# Varying a nanobody against the regulator Lrp

A lone glutamate sits on a helix of the target, the only acidic residue in a site otherwise made of arginines, leucines and mostly polar neighbours. The target was leucine-responsive regulatory protein (Lrp), a bacterial transcriptional regulator of the Lrp/AsnC family, and the binder was a 123-residue nanobody. Every structure and binding effect described here was computed, not measured.

Target sequence: MDKIDLQILQILQKKARIPNVEVARTIGMAPSAVLERIKKLEASGVIQGYEVRLNADMFHRAMVAFIEITVSDPVDFPEIGDALAAIDQVQEVHYLAGQDCLMIKLRVKDNRELESLLLTRINNIQAVSSTRTRIALSTFKESAKIAIDITS

Starting nanobody: EVQLLESGGGEVQPGGSLRLSCAASGFTSDLPYESWYRQAPGKQREWVSTIKWDGEIEYAESVKGRFTISRDNAKNTLYLQMSSLRAEDTAVYYCAKFVLKFSGGEIEIHPYWGQGTLVTVKP

In silico complex, binder last:
């Protein structure tokens, strides 16, 4: 992956629906060459996909919560992680070092939806021994962008 | 010491009824959630019903209208009255009582589970 590829990725992280001609103009390349580089980045798995950013308030899902999930047997973490990832309101599932727990980030309408997910989905998972919930009061930054260093 | 003692499981014909009981001891206050779950052979555990500290009740769609959760606070006992039973209701039924634990200004929710009682609905 060369400097031109990194420049393309930096542009795409800012505006994924940018026309290839505009990317080409910014970098000083032909549009067909930009398209070919993007296709190679997709084929190699460097670009894993494209998503839209939605305003969660417009869908009444403004509440962000983090749930630490303690499990009874760490051997079950992959299966538990997959079960949690299947919950539509869950945006992130992480296995955290140090305490052998899963941390999930989810986005819900209100406390009642959070309670329902805890009772009807999370506690369905037999290996879950306890949960600890923290609700975000404010979100100052929420981003999937990867910092790209082009200095070489 | 916390103990949950389940009873009332057994075999029943389709359309039949059973009443499950869960006697609890060692709990010192009203609990935020008292629930029934079930696990059919080879499947994940499934939530069935919850009664909350304020008396609010919720049911899984698959049991709505057929099952009734209740509790007797004086006896510290949770009940599940099951009617119109179907073959798909065959499972081990578990009661769960949720305890709040306070640690460092945070609230941890900890479920305690019974050993389960088998309900078999004959084909």
């Amino acid at each position: 992956m060369d400097k031109i590829d990194l420049q393309i990725l930096q542009i795409l992280q800012k505006k994924a629906r940018i026309p290839n001609v505009e990317v080409a103009r910014t970098i000083g390349m032909a549009p067909s060459a930009v398209l070919e580089r993007i296709k190679k980045l997709e084929a190699s798995g460097v670009i894993q996909g494209y998503e839209v950013r939605l305003n969660a308030d417009m869908f009444h899902r403004a509440m962000v919560a983090f749930i630490e999930i303690t499990v009874s047997d760490p051997v079950d973490f992959p299966e538990i992680g997959d079960a949690l990832a299947a919950i539509d309101q869950v945006q992130e599932v992480h296995y955290l070092a140090g305490q052998d727990c899963l941390m999930i980030k989810l986005r819900v309408k209100d406390n009642r939806e959070l309670e329902s997910l805890l009772l009807t989905r999370i506690n369905n998972i037999q290996a879950v021994s306890s949960t600890r919930t923290r609700i975000a009061l404010s979100t100052f930054k929420e981003s999937a962008k990867i910092a790209i260093d082009i200095t070489s | 010491e916390v103990q949950l003692l389940e009873s009332g499981g057994g075999e029943v014909q389709p359309g039949g009824s059973l009443r499950l009981s869960c006697a609890a001891s060692g709990f010192t206050s009203d609990l935020p959630y008292e629930s029934w779950y079930r696990q059919a052979p080879g499947k994940q555990r499934e939530w069935v019903s919850t009664i909350k500290w304020d008396g609010e009740i919720e049911y899984a769609e698959s049991v709505k209208g057929r099952f009734t959760i209740s509790r007797d606070n004086a006896k510290n006992t949770l009940y599940l009255q099951m009617s119109s039973l179907r073959a798909e209701d065959t499972a081990v039924y578990y009661c769960a009582k949720f305890v709040l634990k306070f640690s460092g200004g945070e609230i941890e929710i900890h479920p305690y589970w019974g050993q389960g009682t088998l309900v078999t609905v004959k084909p």

Numbering runs sequentially along each chain and follows no antibody scheme. Each step was built on, and compared with, the parent sequence, meaning the best design up to that point.

## Step 1: Y33L and E106K

With Y33L and E106K, the binder was predicted to hold the target far less firmly. In the parent sequence, Y33 of CDR1 hydrogen-bonded to target E115 and lay against target L119, while E106 of CDR3 formed salt bridges with target R132 and R134. Leucine lacks the hydroxyl, and lysine would bring positive charge toward the arginines. Either could have hurt, but the variant could not be placed reliably, and both changes were dropped.

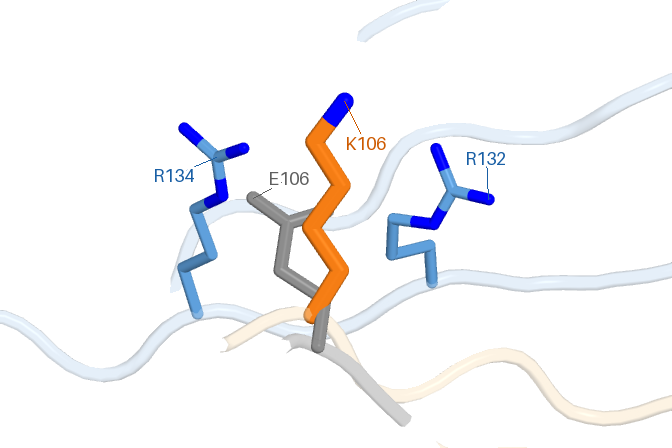
E106K, laid onto the earlier design's pose near target R132 and R134, with the old side chain gray, the new one orange and target residues blue. Here and below, any dashes link polar atoms that lie close in one sampled model; the text counts only contacts that most of the models share.

## Step 2: I109Y and H110Q

I109Y with H110Q appeared to have little effect on predicted binding. Binder position 109 kept its backbone hydrogen bond to target T131, a bond that needs no particular side chain, and the tyrosine reached target L118. Binder Q110 traded contact with target S130 for a hydrogen bond to the S129 backbone. New contacts need not add up to a gain, and the parent sequence stood.

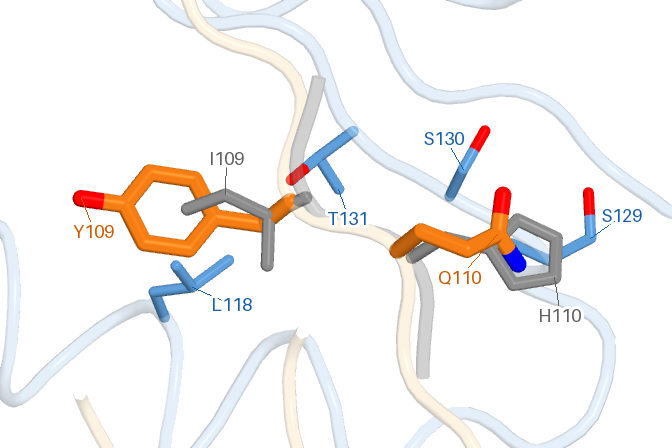
I109Y and H110Q beside target L118, S129, S130 and T131.

## Step 3: T50L and I109Y

Per the model, T50L with I109Y probably impaired recognition of the target, and neither was kept. Binder T50 had only grazed target L119, and the variant gave no trustworthy pose. Since I109Y was tolerated alongside H110Q, suspicion fell on the bulkier leucine, although it was never tested alone.

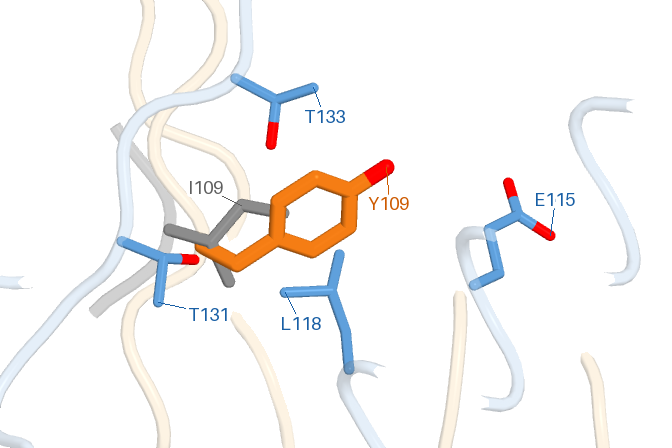
I109Y with target E115, L118, T131 and T133.

## Step 4: K52N

With K52N in place, the binder was predicted to underperform the parent sequence. K52 of CDR2 had formed a salt bridge with target E115 while sitting near the like charge of target R112. A neutral asparagine would remove both attraction and repulsion, so the attraction probably mattered more, though no dependable pose confirmed this. The lysine stayed.

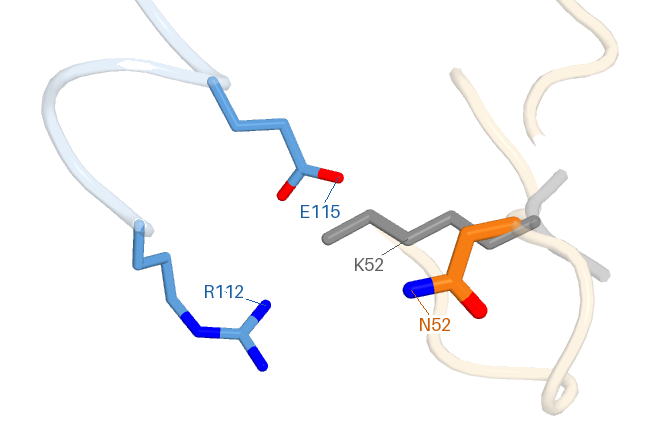
K52N near target R112 and E115.

## Step 5: Y33L, S35A, S103T and I107V

With Y33L, S35A, S103T and I107V, the modelled binder held the target much less firmly, and the set was discarded. Binder S35 and I107 had made only glancing contacts, and S103 no lasting one. Losing Y33 from target E115 and L119 was therefore the likeliest cause, but the changes came together and the pose was uncertain.

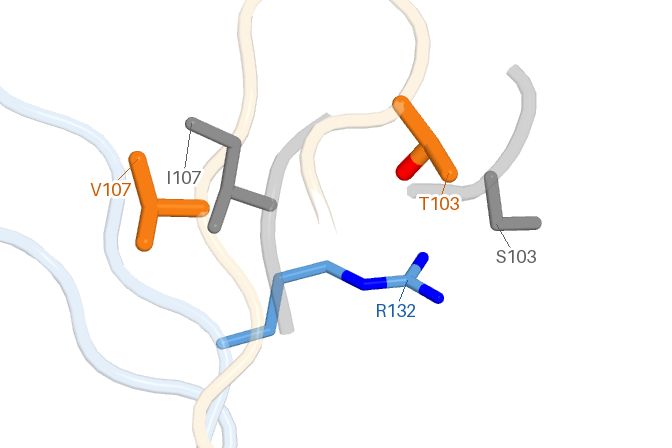
I107V and S103T, with target R132.

## Step 6: Y33R

Y33R appeared to impair predicted binding severely and was rejected. Arginine might seem a natural partner for target E115, yet no reliable complex emerged. The tyrosine had offered both a hydroxyl for E115 and a flat ring against target L119, a combination that a flexible, charged chain presumably could not reproduce.

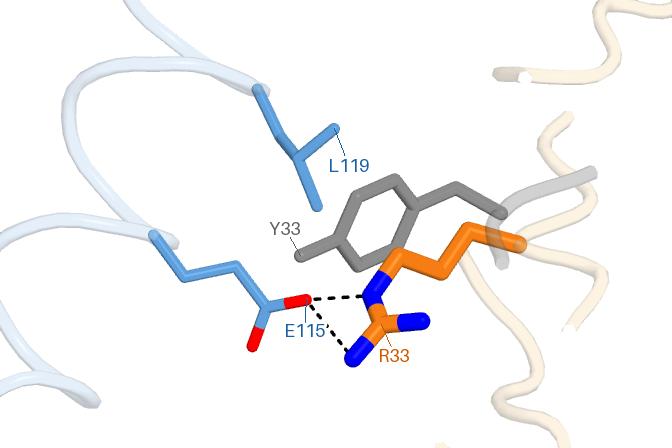
Y33R beside target E115 and L119.

## Step 7: P111N

Per the model, P111N probably left recognition of the target intact. Binder P111 had rested on target S129. Asparagine, which has the backbone NH that proline lacks, made a backbone hydrogen bond with S129, also bonded to target N123, and touched target S130. Elsewhere, binder E108 settled against target R132, but binder H110 left S130 and binder E58 approached the like charge of target E115. These shifts may have cancelled out, and proline was retained.

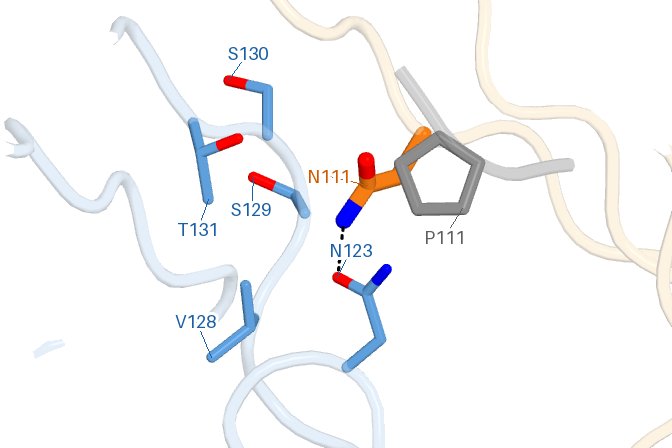
P111N among target N123, V128, S129, S130 and T131.

## Step 8: Y33A

With Y33A in place, the binder fell far below the parent sequence in the predictions and had no well-defined pose. Cutting the side chain to a methyl group adds neither bulk nor charge, so this result pointed most directly to the value of the tyrosine's contacts with target E115 and L119. Y33 remained.

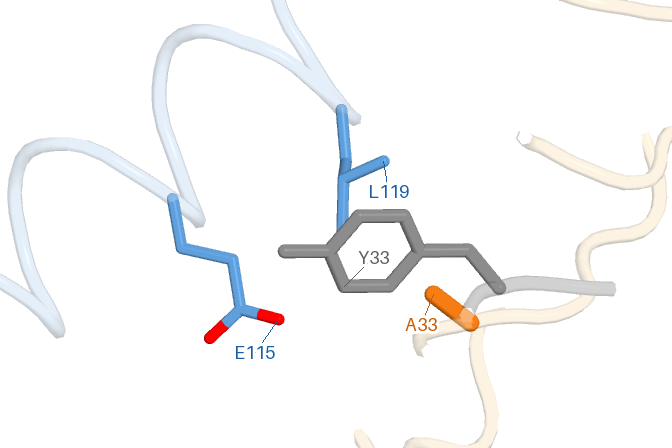
Y33A beside target E115 and L119.

## Step 9: I107T

With I107T, the binder was predicted to hold the target more firmly, and this variant became the parent sequence. The isoleucine in CDR3 had brushed target T131, R132 and T133, and threonine merely brushed T131 and R132. The contacts did not explain the gain.

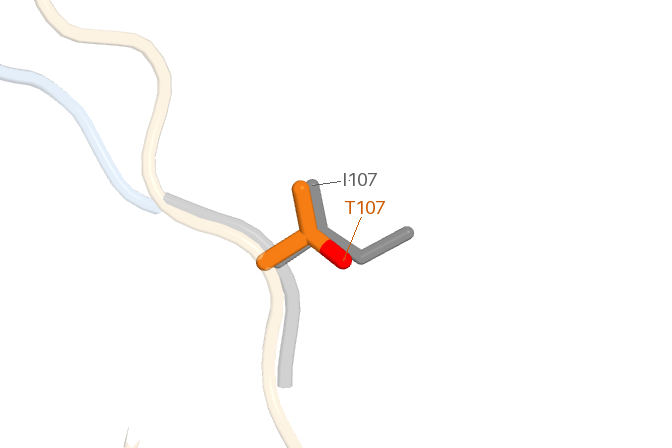
I107T, with no target residue close enough to be drawn.

## Step 10: E58L, F98L, T107M and H110R

Together, E58L, F98L, T107M and H110R appeared to improve predicted binding, and all were carried forward. Binder M107 lay against target T133 and made a backbone hydrogen bond with it, extending the pairing of CDR3 along the target strand. Nearby, binder I109 gained contact with target L118.

The rest looked less favorable. Binder L58 gave up a salt bridge to target R112, L98 kept target N123 but lost L119, and R110 sat near the like charge of target R132. Framework R45 and W47 also lost hydrogen bonds to the target loop. The longer strand pairing plausibly outweighed these costs, but no single change could be credited.

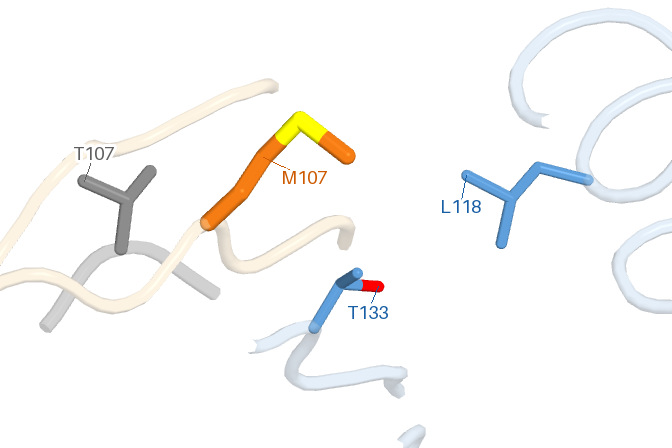
T107M with target L118 and T133.

## Step 11: E56D, G105Y, E106W and R110K

Per the model, E56D, G105Y, E106W and R110K probably impaired recognition, and they were set aside. Binder D56 preserved the salt bridge to target R112, while Y105 and K110 only skimmed the surface. W106 covered target R132, T133 and R134 but could not pair with their charges, and binder E108 also lost its bridge to R132. Leaving those arginines without acidic partners was a likely cost.

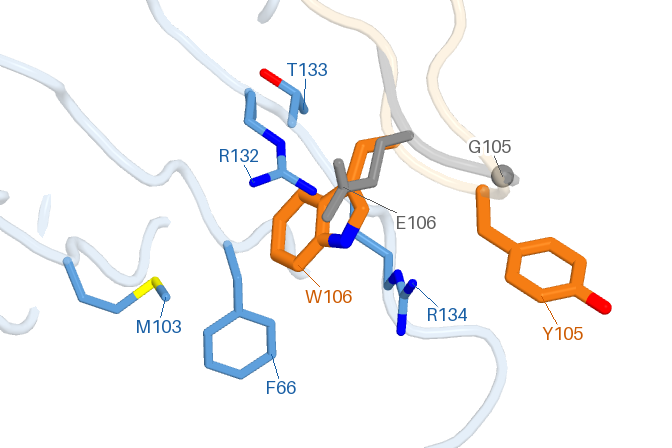
E106W and G105Y with target F66, M103, R132, T133 and R134.

## Step 12: T50A, E56D, G105R and E108D

With T50A, E56D, G105R and E108D in place, the binder was computed to underperform the parent sequence by a wide margin, so none was kept. Binder A50 still touched target L119, D108 still bridged to target R132, and R105 even gained a backbone bond to target I135 and contact with L137. However, the shorter D108 no longer lay against R132, and D56 this time lost target R112. Those losses, or extra positive charge near an arginine-bearing strand, may have contributed, but they did not clearly account for so large a drop.

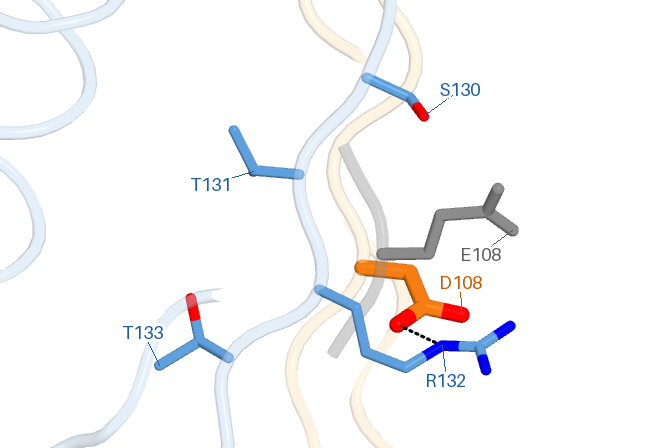
E108D beside target S130, T131, R132 and T133.

## Step 13: Y33L, K52N, M107N and R110Q

With Y33L, K52N, M107N and R110Q, the binder was expected to hold the target far less firmly, and the parent sequence stood. No credible pose was found. The changes removed binder Y33 and K52, the partners of target E115, along with the methionine on target T133. Earlier single changes at 33 and 52 had each hurt, so several losses probably combined.

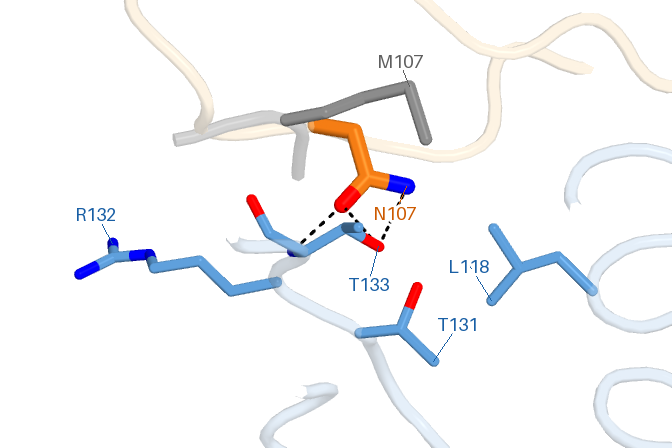
M107N with target L118, T131, R132 and T133.

## Step 14: M107N and P111S

M107N with P111S appeared to weaken predicted binding greatly, and the pair was dropped. Binder N107 lost both the backbone bond and the close contact with target T133, and S111 only grazed target S129, where proline had rested. CDR3 thus seemed to loosen at both ends of the strand. Polarity alone was a poor explanation, since threonine at 107 had beaten isoleucine and asparagine at 111 had been tolerated.

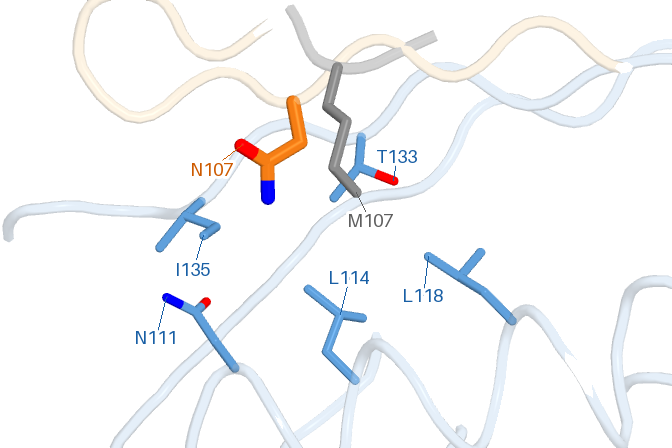
M107N with target N111, L114, L118, T133 and I135.

## Step 15: L31K and P32S

Per the model, L31K with P32S probably enhanced recognition of the target, and both were adopted. Neither CDR1 position made a lasting target contact before or after, so contacts offered no explanation. Replacing the proline might have helped neighbouring Y33 settle, but that remained conjecture.

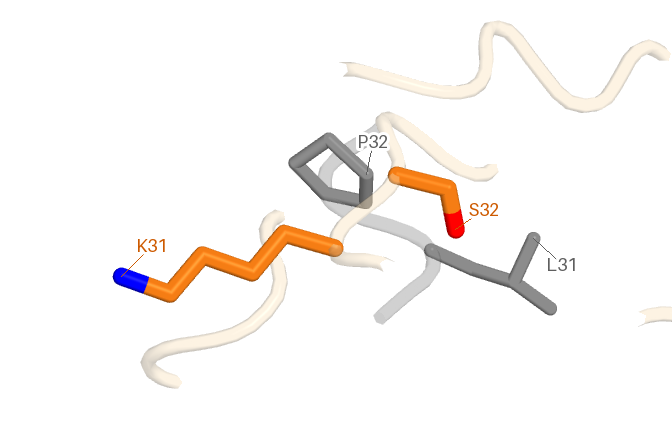
L31K and P32S, with no target residue close enough to be drawn.

## The resulting design and the target's preferences

The step 15 variant was the best of the series, ranking far above the start in predicted binding. It carried L31K, P32S, E58L, F98L, I107M and H110R.

Final sequence: EVQLLESGGGEVQPGGSLRLSCAASGFTSDKSYESWYRQAPGKQREWVSTIKWDGEILYAESVKGRFTISRDNAKNTLYLQMSSLRAEDTAVYYCAKLVLKFSGGEMEIRPYWGQGTLVTVKP

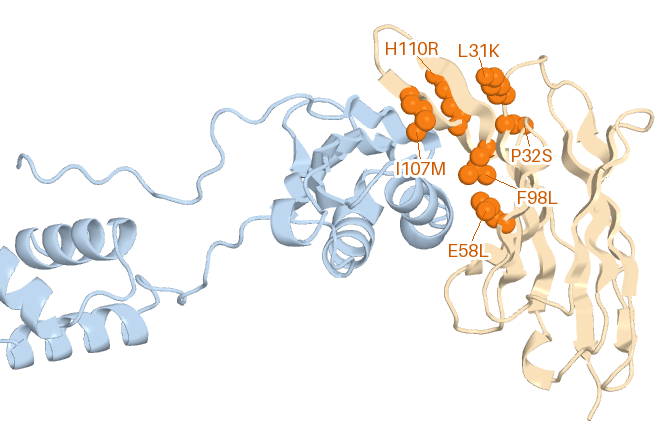
The whole final complex, with the target pale blue, the binder pale orange and side chains that differ from the start as orange spheres.

On the target's helical face, the predictions favored tyrosine at binder position 33, bonding to target E115 while covering L119. They also favored lysine at 52 as a charged partner for E115. Binder E56 paired with target R112, which the shorter aspartate reached less consistently. Framework Y37, R45 and W47 met the helix end and adjoining loop but were never varied.

Along the target strand, the predictions favored a CDR3 paired backbone to backbone, with binder M107 at target T133 and I109 at target T131, followed by P111 resting on target S129. The best designs kept glutamates at binder 106 and 108 facing target R132 and R134, while positions 109 to 111 tolerated some variation.

The clearest thing to avoid was replacing Y33, followed by swapping K52 for asparagine. On the less certain evidence of combined changes, the predictions also disfavored removing the acid at 106, shortening those at 56 and 108, and putting asparagine in place of M107.